# A nanobody against the glycine cleavage system H protein

The starting design is a nanobody modelled against the glycine cleavage system H protein of Phenylobacterium zucineum. It sits on two short target strands and the loop joining them, with CDR3 running along one strand and CDR2 facing the other strand and the loop. All structures and binding outcomes here are computed predictions, not measurements.

Target sequence: MRFTKDHEWVALDGDVATIGITAHAAEQLGDVVFVEVPEVGRQVKAGDAFAVVESVKAASDVYAPVTGEVVEANEALSGAPETVNAEPEAGGWFAKVRVADPAELDGLMDKAAYDAFVANS

Starting nanobody: DVQLVESGGGSVQAGGSLRLSCAASGKTSDIYAMGWFRQAPGKEREGVAAGRIGGRYLYYADSVKGRFTVSLDNAENTVYLQMNSLKPEDTALYYCAASVGRTGEILDPERYDYWGQGTQVTVSS

Here is the predicted structure of the unmutated complex.
Amino acid sequence: MRFTKDHEWVALDGDVATIGITAHAAEQLGDVVFVEVPEVGRQVKAGDAFAVVESVKAASDVYAPVTGEVVEANEALSGAPETVNAEPEAGGWFAKVRVADPAELDGLMDKAAYDAFVANS
Amino acid sequence: DVQLVESGGGSVQAGGSLRLSCAASGKTSDIYAMGWFRQAPGKEREGVAAGRIGGRYLYYADSVKGRFTVSLDNAENTVYLQMNSLKPEDTALYYCAASVGRTGEILDPERYDYWGQGTQVTVSS
Repeated sequence: MRFTKDHEWVALDGDVATIGITAHAAEQLGDVVFVEVPEVGRQVKAGDAFAVVESVKAASDVYAPVTGEVVEANEALSGAPETVNAEPEAGGWFAKVRVADPAELDGLMDKAAYDAFVANS
Repeated sequence: DVQLVESGGGSVQAGGSLRLSCAASGKTSDIYAMGWFRQAPGKEREGVAAGRIGGRYLYYADSVKGRFTVSLDNAENTVYLQMNSLKPEDTALYYCAASVGRTGEILDPERYDYWGQGTQVTVSS
């Protein structure tokens, strides 16, 4: 699992990356009340805003950590946005992206680097 | 750049109402959120009411919930604040603000990039 400075996580299986927000981000947001996931078939570039999360106090874009095509989106979040708080790094995933070059993830933080990043923020 | 022009401030007796409006002009396509902030003498600027452009949720300070209503007119790039049941403690300079920042707490003044000059609201007892 890889992490961004914007608190996204990425889990790669073959050429398909599953993407969500970290437990830290979900805690900082508070109770999530709305999630807008990307449309299937959308082409995204790393750094693009491709999802939105709103909580009882905050509204934030979620950025694509990788370049590729959205092949799946977690539509269950529209009816159960609290899943992001309950299972941020499991059932609370936002989208799956087919990545043309999986080596793109080598520039992202591993867990230890991310934990250090959060501790020093 | 974005320019913000507030109007609708004034003096009113406690229990009265005022409606503030704020028109945004310039590079308004970059605006992510808009809202109202206030600053009383000797106090820090605080969030009153705001929301994300195109969002469904509206955010209010606890001190104004049930009395104030914010509304955003995306087509007109205008934000309004209906203030009912005004109290002397609502006396402040009220600012319209716009954020191009795409993350964070909606009522945090540090999030906002553009500010109007402010309109005074004075509530007498």

Residues are numbered sequentially along each chain, not by an antibody scheme. The nanobody's CDR3 makes backbone hydrogen bonds with target K57, A59 and D61. Its Y32, in CDR1, touches target A59 and D61, while its R52, in CDR2, forms a salt bridge with target E54.

Each trial is compared with the reference, the best design up to that point. Mutations are always in the nanobody.

## The target's loop and the strand that follows it

Q: T103, in CDR3, rests against target S60. What is the predicted net effect of T103L on binding?

A: A large net loss. The model no longer places the nanobody with confidence, so there are no new contacts to interpret. Leucine is bulkier and lacks a hydroxyl, which probably suits a small polar neighbour poorly. T103 stays.

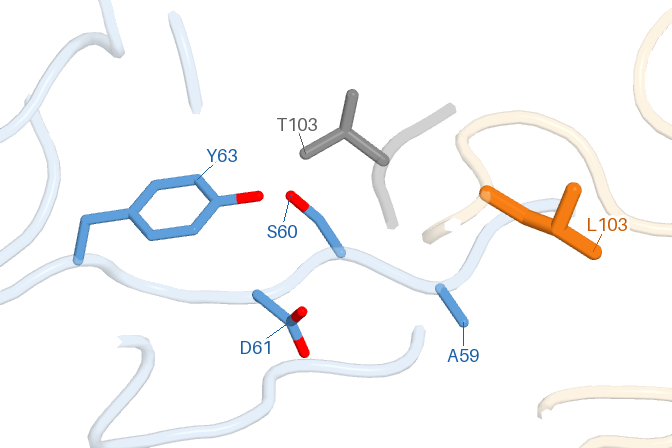
T103L near target A59, S60, D61 and Y63, with the old side chain in gray, the new one in orange and target residues in blue. Here and below, any dashes link polar atoms that lie close in one sampled model; a bond that most other predictions lack is treated as absent in the text.

Q: Y59, in CDR2, lies against target V56 and K57 and hydrogen-bonds to E54 and the backbone of S55 and A58. Is the Y59W variant expected to hold the target more tightly?

A: Seemingly yes, and it becomes the reference. W59 contacts target E54, K57, A58 and A59 and hydrogen-bonds to the backbone of S55 and V56. The nanobody's R52 loses touch with target A59, and its I106 with A58 and A59. The broader ring probably compensates by covering more of the loop while still offering a hydrogen-bond donor.

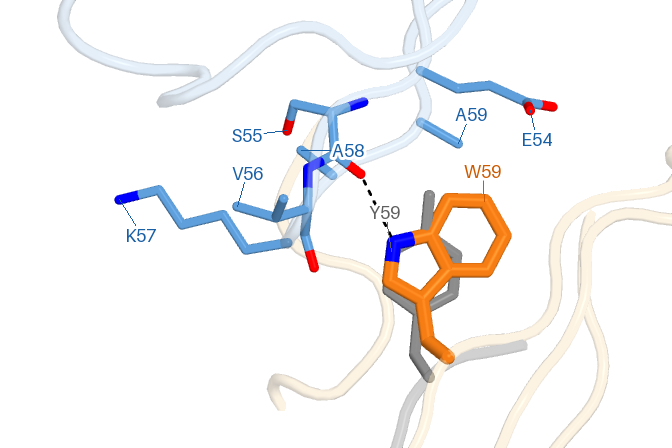
Y59W beside target residues E54 through A59.

Q: R102, in CDR3, meets target D61 through packing, a salt bridge and a backbone hydrogen bond. Briefly: R102F and predicted binding?

A: It impairs it severely, leaving no reliable placement. Phenylalanine puts a rigid, nonpolar ring where a flexible, positive side chain faced a carboxylate, a likely mismatch. The reference keeps R102.

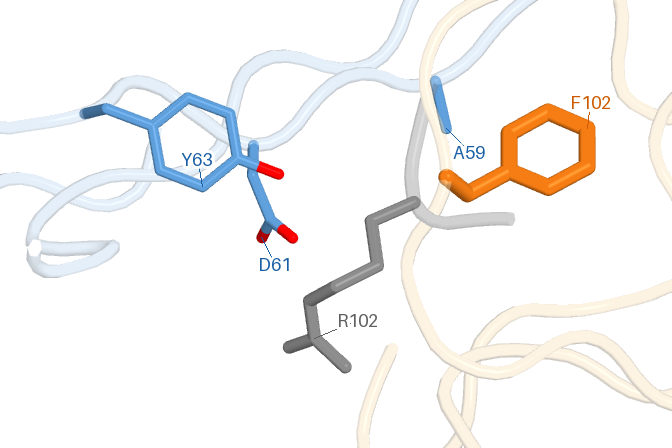
R102F near target A59, D61 and Y63.

Q: S99, in CDR3, has no lasting contact with the target. Is S99T likely to harm binding?

A: No, it is predicted to be beneficial, and it joins Y59W in the reference. T99 also stays clear of the target, but the nanobody's Y32 recovers its original hydrogen bond to the backbone of target D61. The branched side chain may steady the nearby loops, though that is an indirect inference.

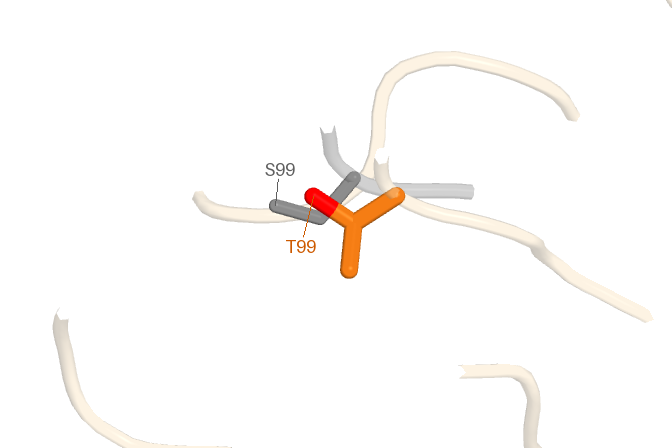
S99T, with no target residue close enough to be drawn.

## The acidic residues and the CDR3 backbone

Q: In the reference, R52 of CDR2 forms salt bridges with target E36 and E54 and leans on V52. A colleague expects R52N to bind more poorly. Do the predictions agree?

A: Yes, and by a wide margin. The model cannot settle on a bound arrangement. Asparagine is short and neutral, so it presumably can neither span the glutamates nor offset their charge. R52 is retained.

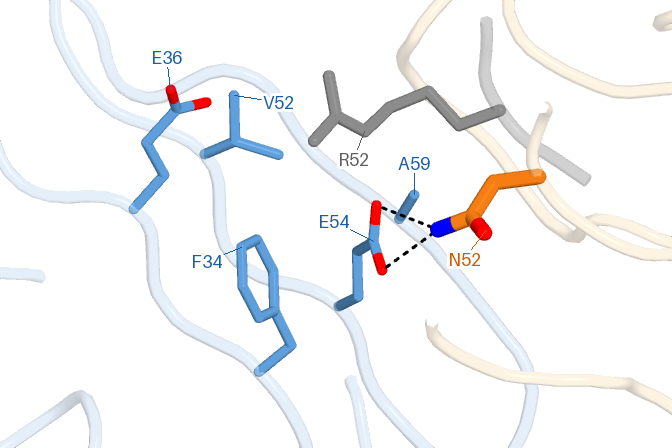
R52N near target F34, E36, V52, E54 and A59.

Q: R102 still pairs with target D61 through both backbone and side chain. What net effect on binding is computed for R102D?

A: A large net loss, so it is dropped. D102 touches target S60 and D61 and hydrogen-bonds to S60 and the D61 backbone, but its negative charge sits close to that of D61. The nanobody's Y32 also loses its bond to the D61 backbone. Repulsion probably outweighs the new hydrogen bonding.

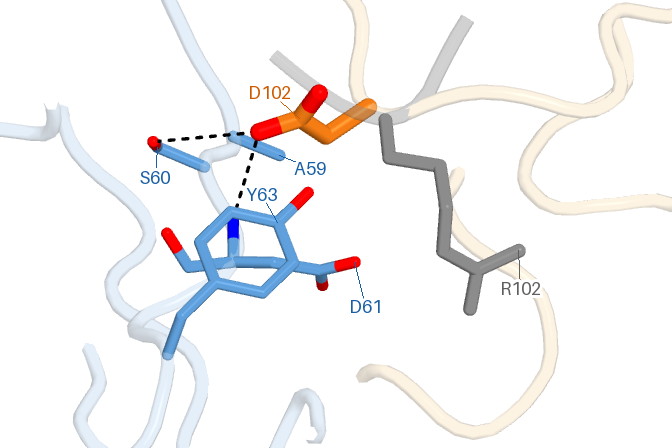
R102D near target A59, S60, D61 and Y63.

Q: G104, in CDR3, uses its backbone to hydrogen-bond with target S60 and the backbone of A59. Does G104F grip more tightly in the model?

A: Seemingly not; its predicted grip loosens greatly, and glycine stays. The bond to A59 survives, but the one to S60 goes. The nanobody's T103 and I106 gain contacts, while its E105 stops packing against target K57, W59 leaves A58, and R111 loses its bond to the A59 backbone. A large ring probably disturbs a stretch that needs to lie close to the target strand.

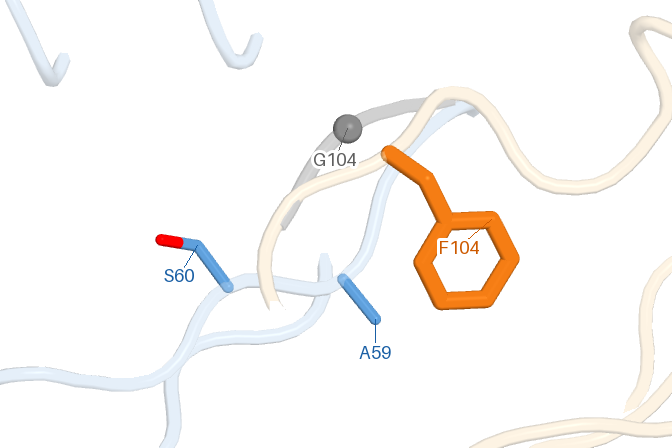
G104F beside target A59 and S60.

## The flanks of CDR3 and their partners in CDR2

Q: V100, in CDR3, makes no persistent target contact. Briefly: V100T and predicted binding?

A: No appreciable effect. Threonine has much the same shape as valine, and its hydroxyl finds no steady partner on the target. The reference is unchanged.

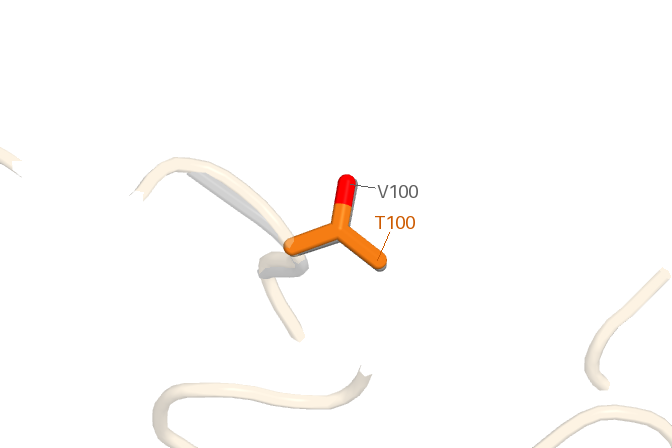
V100T, with no target residue near enough to show.

Q: R52 bridges target E36 and E54, and R111, in CDR3, hydrogen-bonds to the backbone of target A59. Is R52H+R111L likely to harm binding?

A: Yes, it is predicted to be very harmful, and neither mutation is kept. H52 only grazes E54, and L111 has no stable contact. The nanobody's Y32 abandons target D61 for E54, which its R56 also engages. The mutations are not separated here, but R52N suggests that replacing R52 with a short, largely neutral residue could be enough.

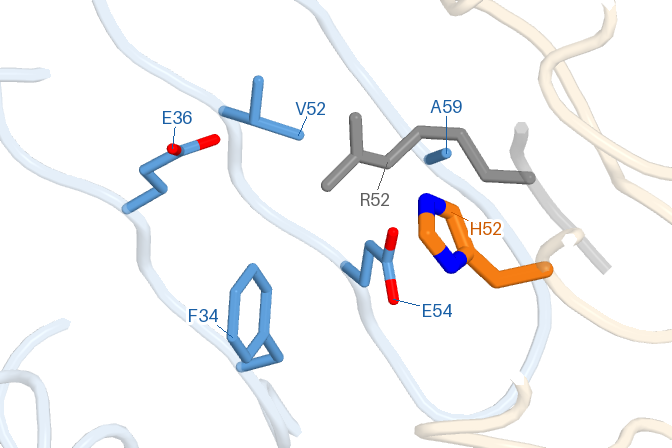
R52H near target F34, E36, V52, E54 and A59.

Q: D113, in CDR3, does not steadily touch the target. My colleague thinks D113N would bind more poorly than the reference. What does the model say?

A: Predicted binding is comparable. N113 makes no lasting contact either, so the charge here seems to matter little. D113 remains.

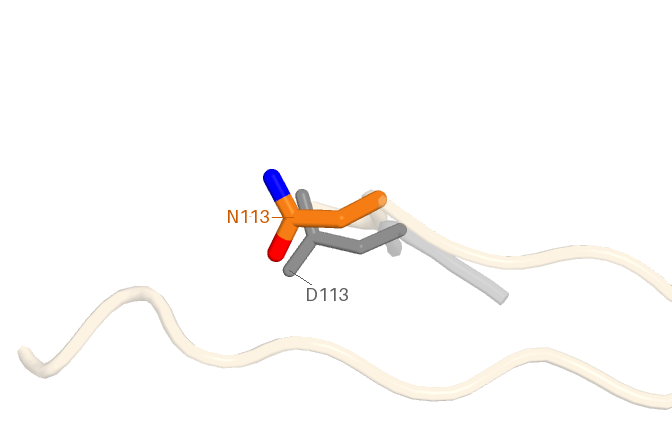
D113N, with no target residue within drawing range.

Q: L58, in CDR2, has no steady target contact, while R111 bonds to the backbone of target A59. What is the predicted net effect of L58P+R111F on binding?

A: A net gain, and both mutations enter the reference. Neither new residue holds a contact with the target. The nanobody's T103 gains a hydrogen bond to target S60, and its I106 again lies against A58 and A59. Meanwhile W59 leaves target A58, G104 loses its bond to S60, and R102 loses its salt bridge with D61 while still touching it. The loops may settle more favorably, but neither mutation can be credited alone.

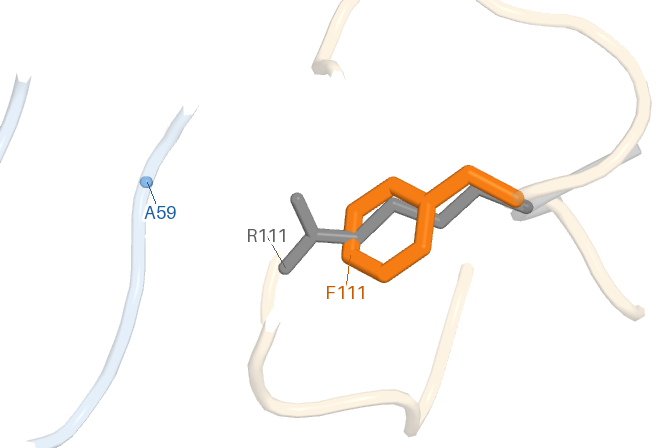
R111F near target A59.

## Around the loop at target V56 and K57

Q: I106, in CDR3, covers target A58 and A59 and makes a backbone hydrogen bond with K57. Is I106W expected to hold on more tightly?

A: Seemingly not; its computed grip loosens, so I106 stays. W106 keeps those contacts, adds packing on target E54 and K57, and bonds to the S55 backbone. However, the nanobody shifts, and its Y32 gives up target D61 for E54. The ring reaches surface that W59 already occupies, so crowding may explain why a local gain costs contacts elsewhere.

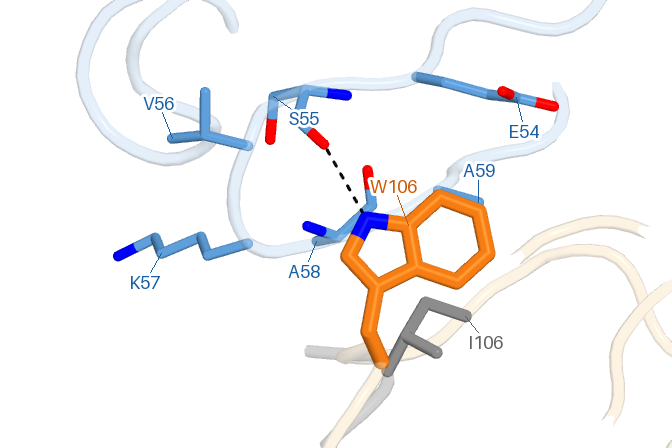
I106W beside target residues E54 through A59.

Q: In the reference, Y57 of CDR2 only brushes target E54. Briefly: Y57F and predicted binding?

A: Essentially no effect. F57 has no stable target contact, suggesting that the tyrosine hydroxyl contributes little. The mutation is not carried forward.

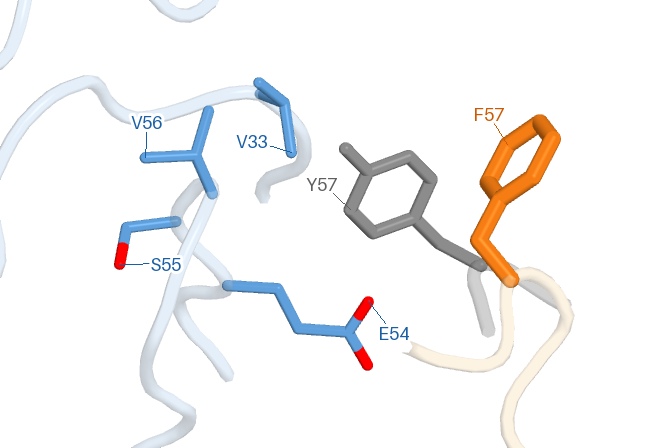
Y57F near target V33, E54, S55 and V56.

Q: Starting again from Y57 and its faint contact with target E54, is Y57N likely to harm binding?

A: No, it is predicted to be neutral, and the reference stands. N57 forms a hydrogen bond to E54, but such a bond at the interface's edge may do little more than replace one to water.

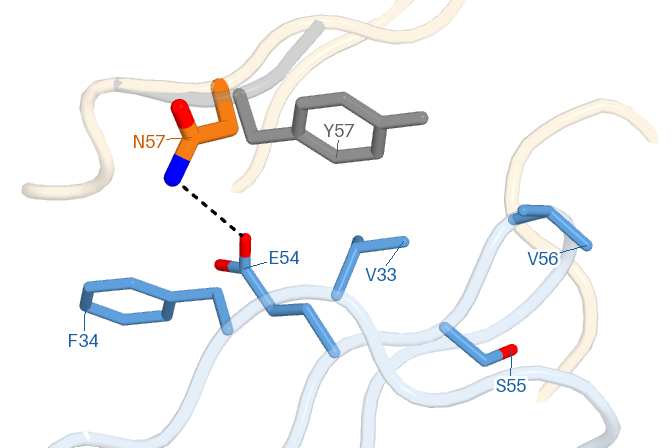
Y57N near target V33, F34, E54, S55 and V56.

Q: Y57 skims target E54, and R102 lies against target D61 with a backbone hydrogen bond. A colleague expects Y57Q+R102Q to bind more poorly. Do the predictions bear that out?

A: Yes, predicted binding is far weaker, and the pair is discarded. Q57 has no lasting contact. Q102 keeps the backbone bond and hydrogen-bonds to target Y63, but no longer packs against D61. The nanobody's Y32 loses its bond to the D61 backbone, and its R52 loses the salt bridge with target E36. Earlier trials make R102Q the likelier cause, although this one cannot isolate it. A long, positive side chain may help near D61 even without a steady salt bridge.

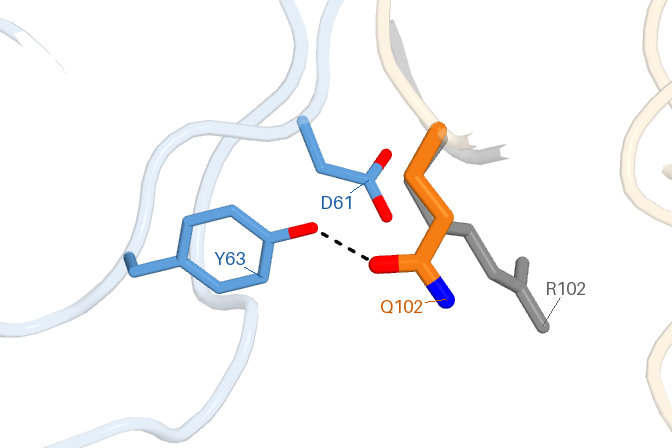
R102Q near target D61 and Y63.

Q: W59 lies against target E54, K57 and A59 and hydrogen-bonds to the backbone of S55 and V56. What net effect on binding is computed for W59T?

A: A net loss, so W59 stays. T59 scarcely reaches V56. The nanobody's R102 regains its salt bridge with target D61, but its R52 loses the one with E36. Threonine is probably too small to cover the loop, consistent with the earlier advantage of tryptophan over tyrosine.

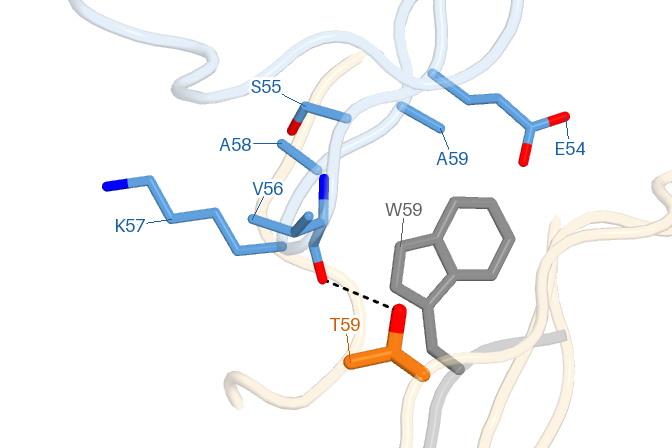
W59T beside target residues E54 through A59.

## The resulting interface

The best design is L58P+Y59W+S99T+R111F. It is predicted to bind far better than the start, and its interface is modelled with confidence.

Final nanobody: DVQLVESGGGSVQAGGSLRLSCAASGKTSDIYAMGWFRQAPGKEREGVAAGRIGGRYPWYADSVKGRFTVSLDNAENTVYLQMNSLKPEDTALYYCAATVGRTGEILDPEFYDYWGQGTQVTVSS

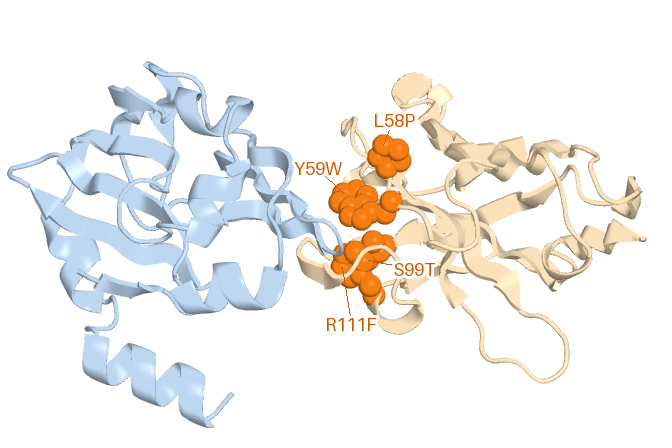
The final complex, with the target in pale blue, the nanobody in pale orange and side chains that differ from the start as orange spheres.

The predictions favor a CDR3 whose backbone pairs with target K57, A59 and D61. Along it, they favor arginine at nanobody position 102, small polar threonine at 103, glycine at 104 and a moderately sized hydrophobic residue at 106. The nanobody's E105 pairs with target K57 and its Y32 holds target D61, though neither was mutated.

In CDR2, the predictions favor arginine at 52, reaching target E36 and E54, and a large aromatic hydrogen-bond donor at 59, covering the target's loop. Nanobody positions 57, 100 and 113 tolerate the single mutations tried. T99 and the P58 and F111 pair appear to help indirectly.

The changes to avoid, by these predictions, are replacing R52 or R102, placing negative charge beside target D61, shrinking W59, and adding bulk at nanobody positions 103, 104 or 106.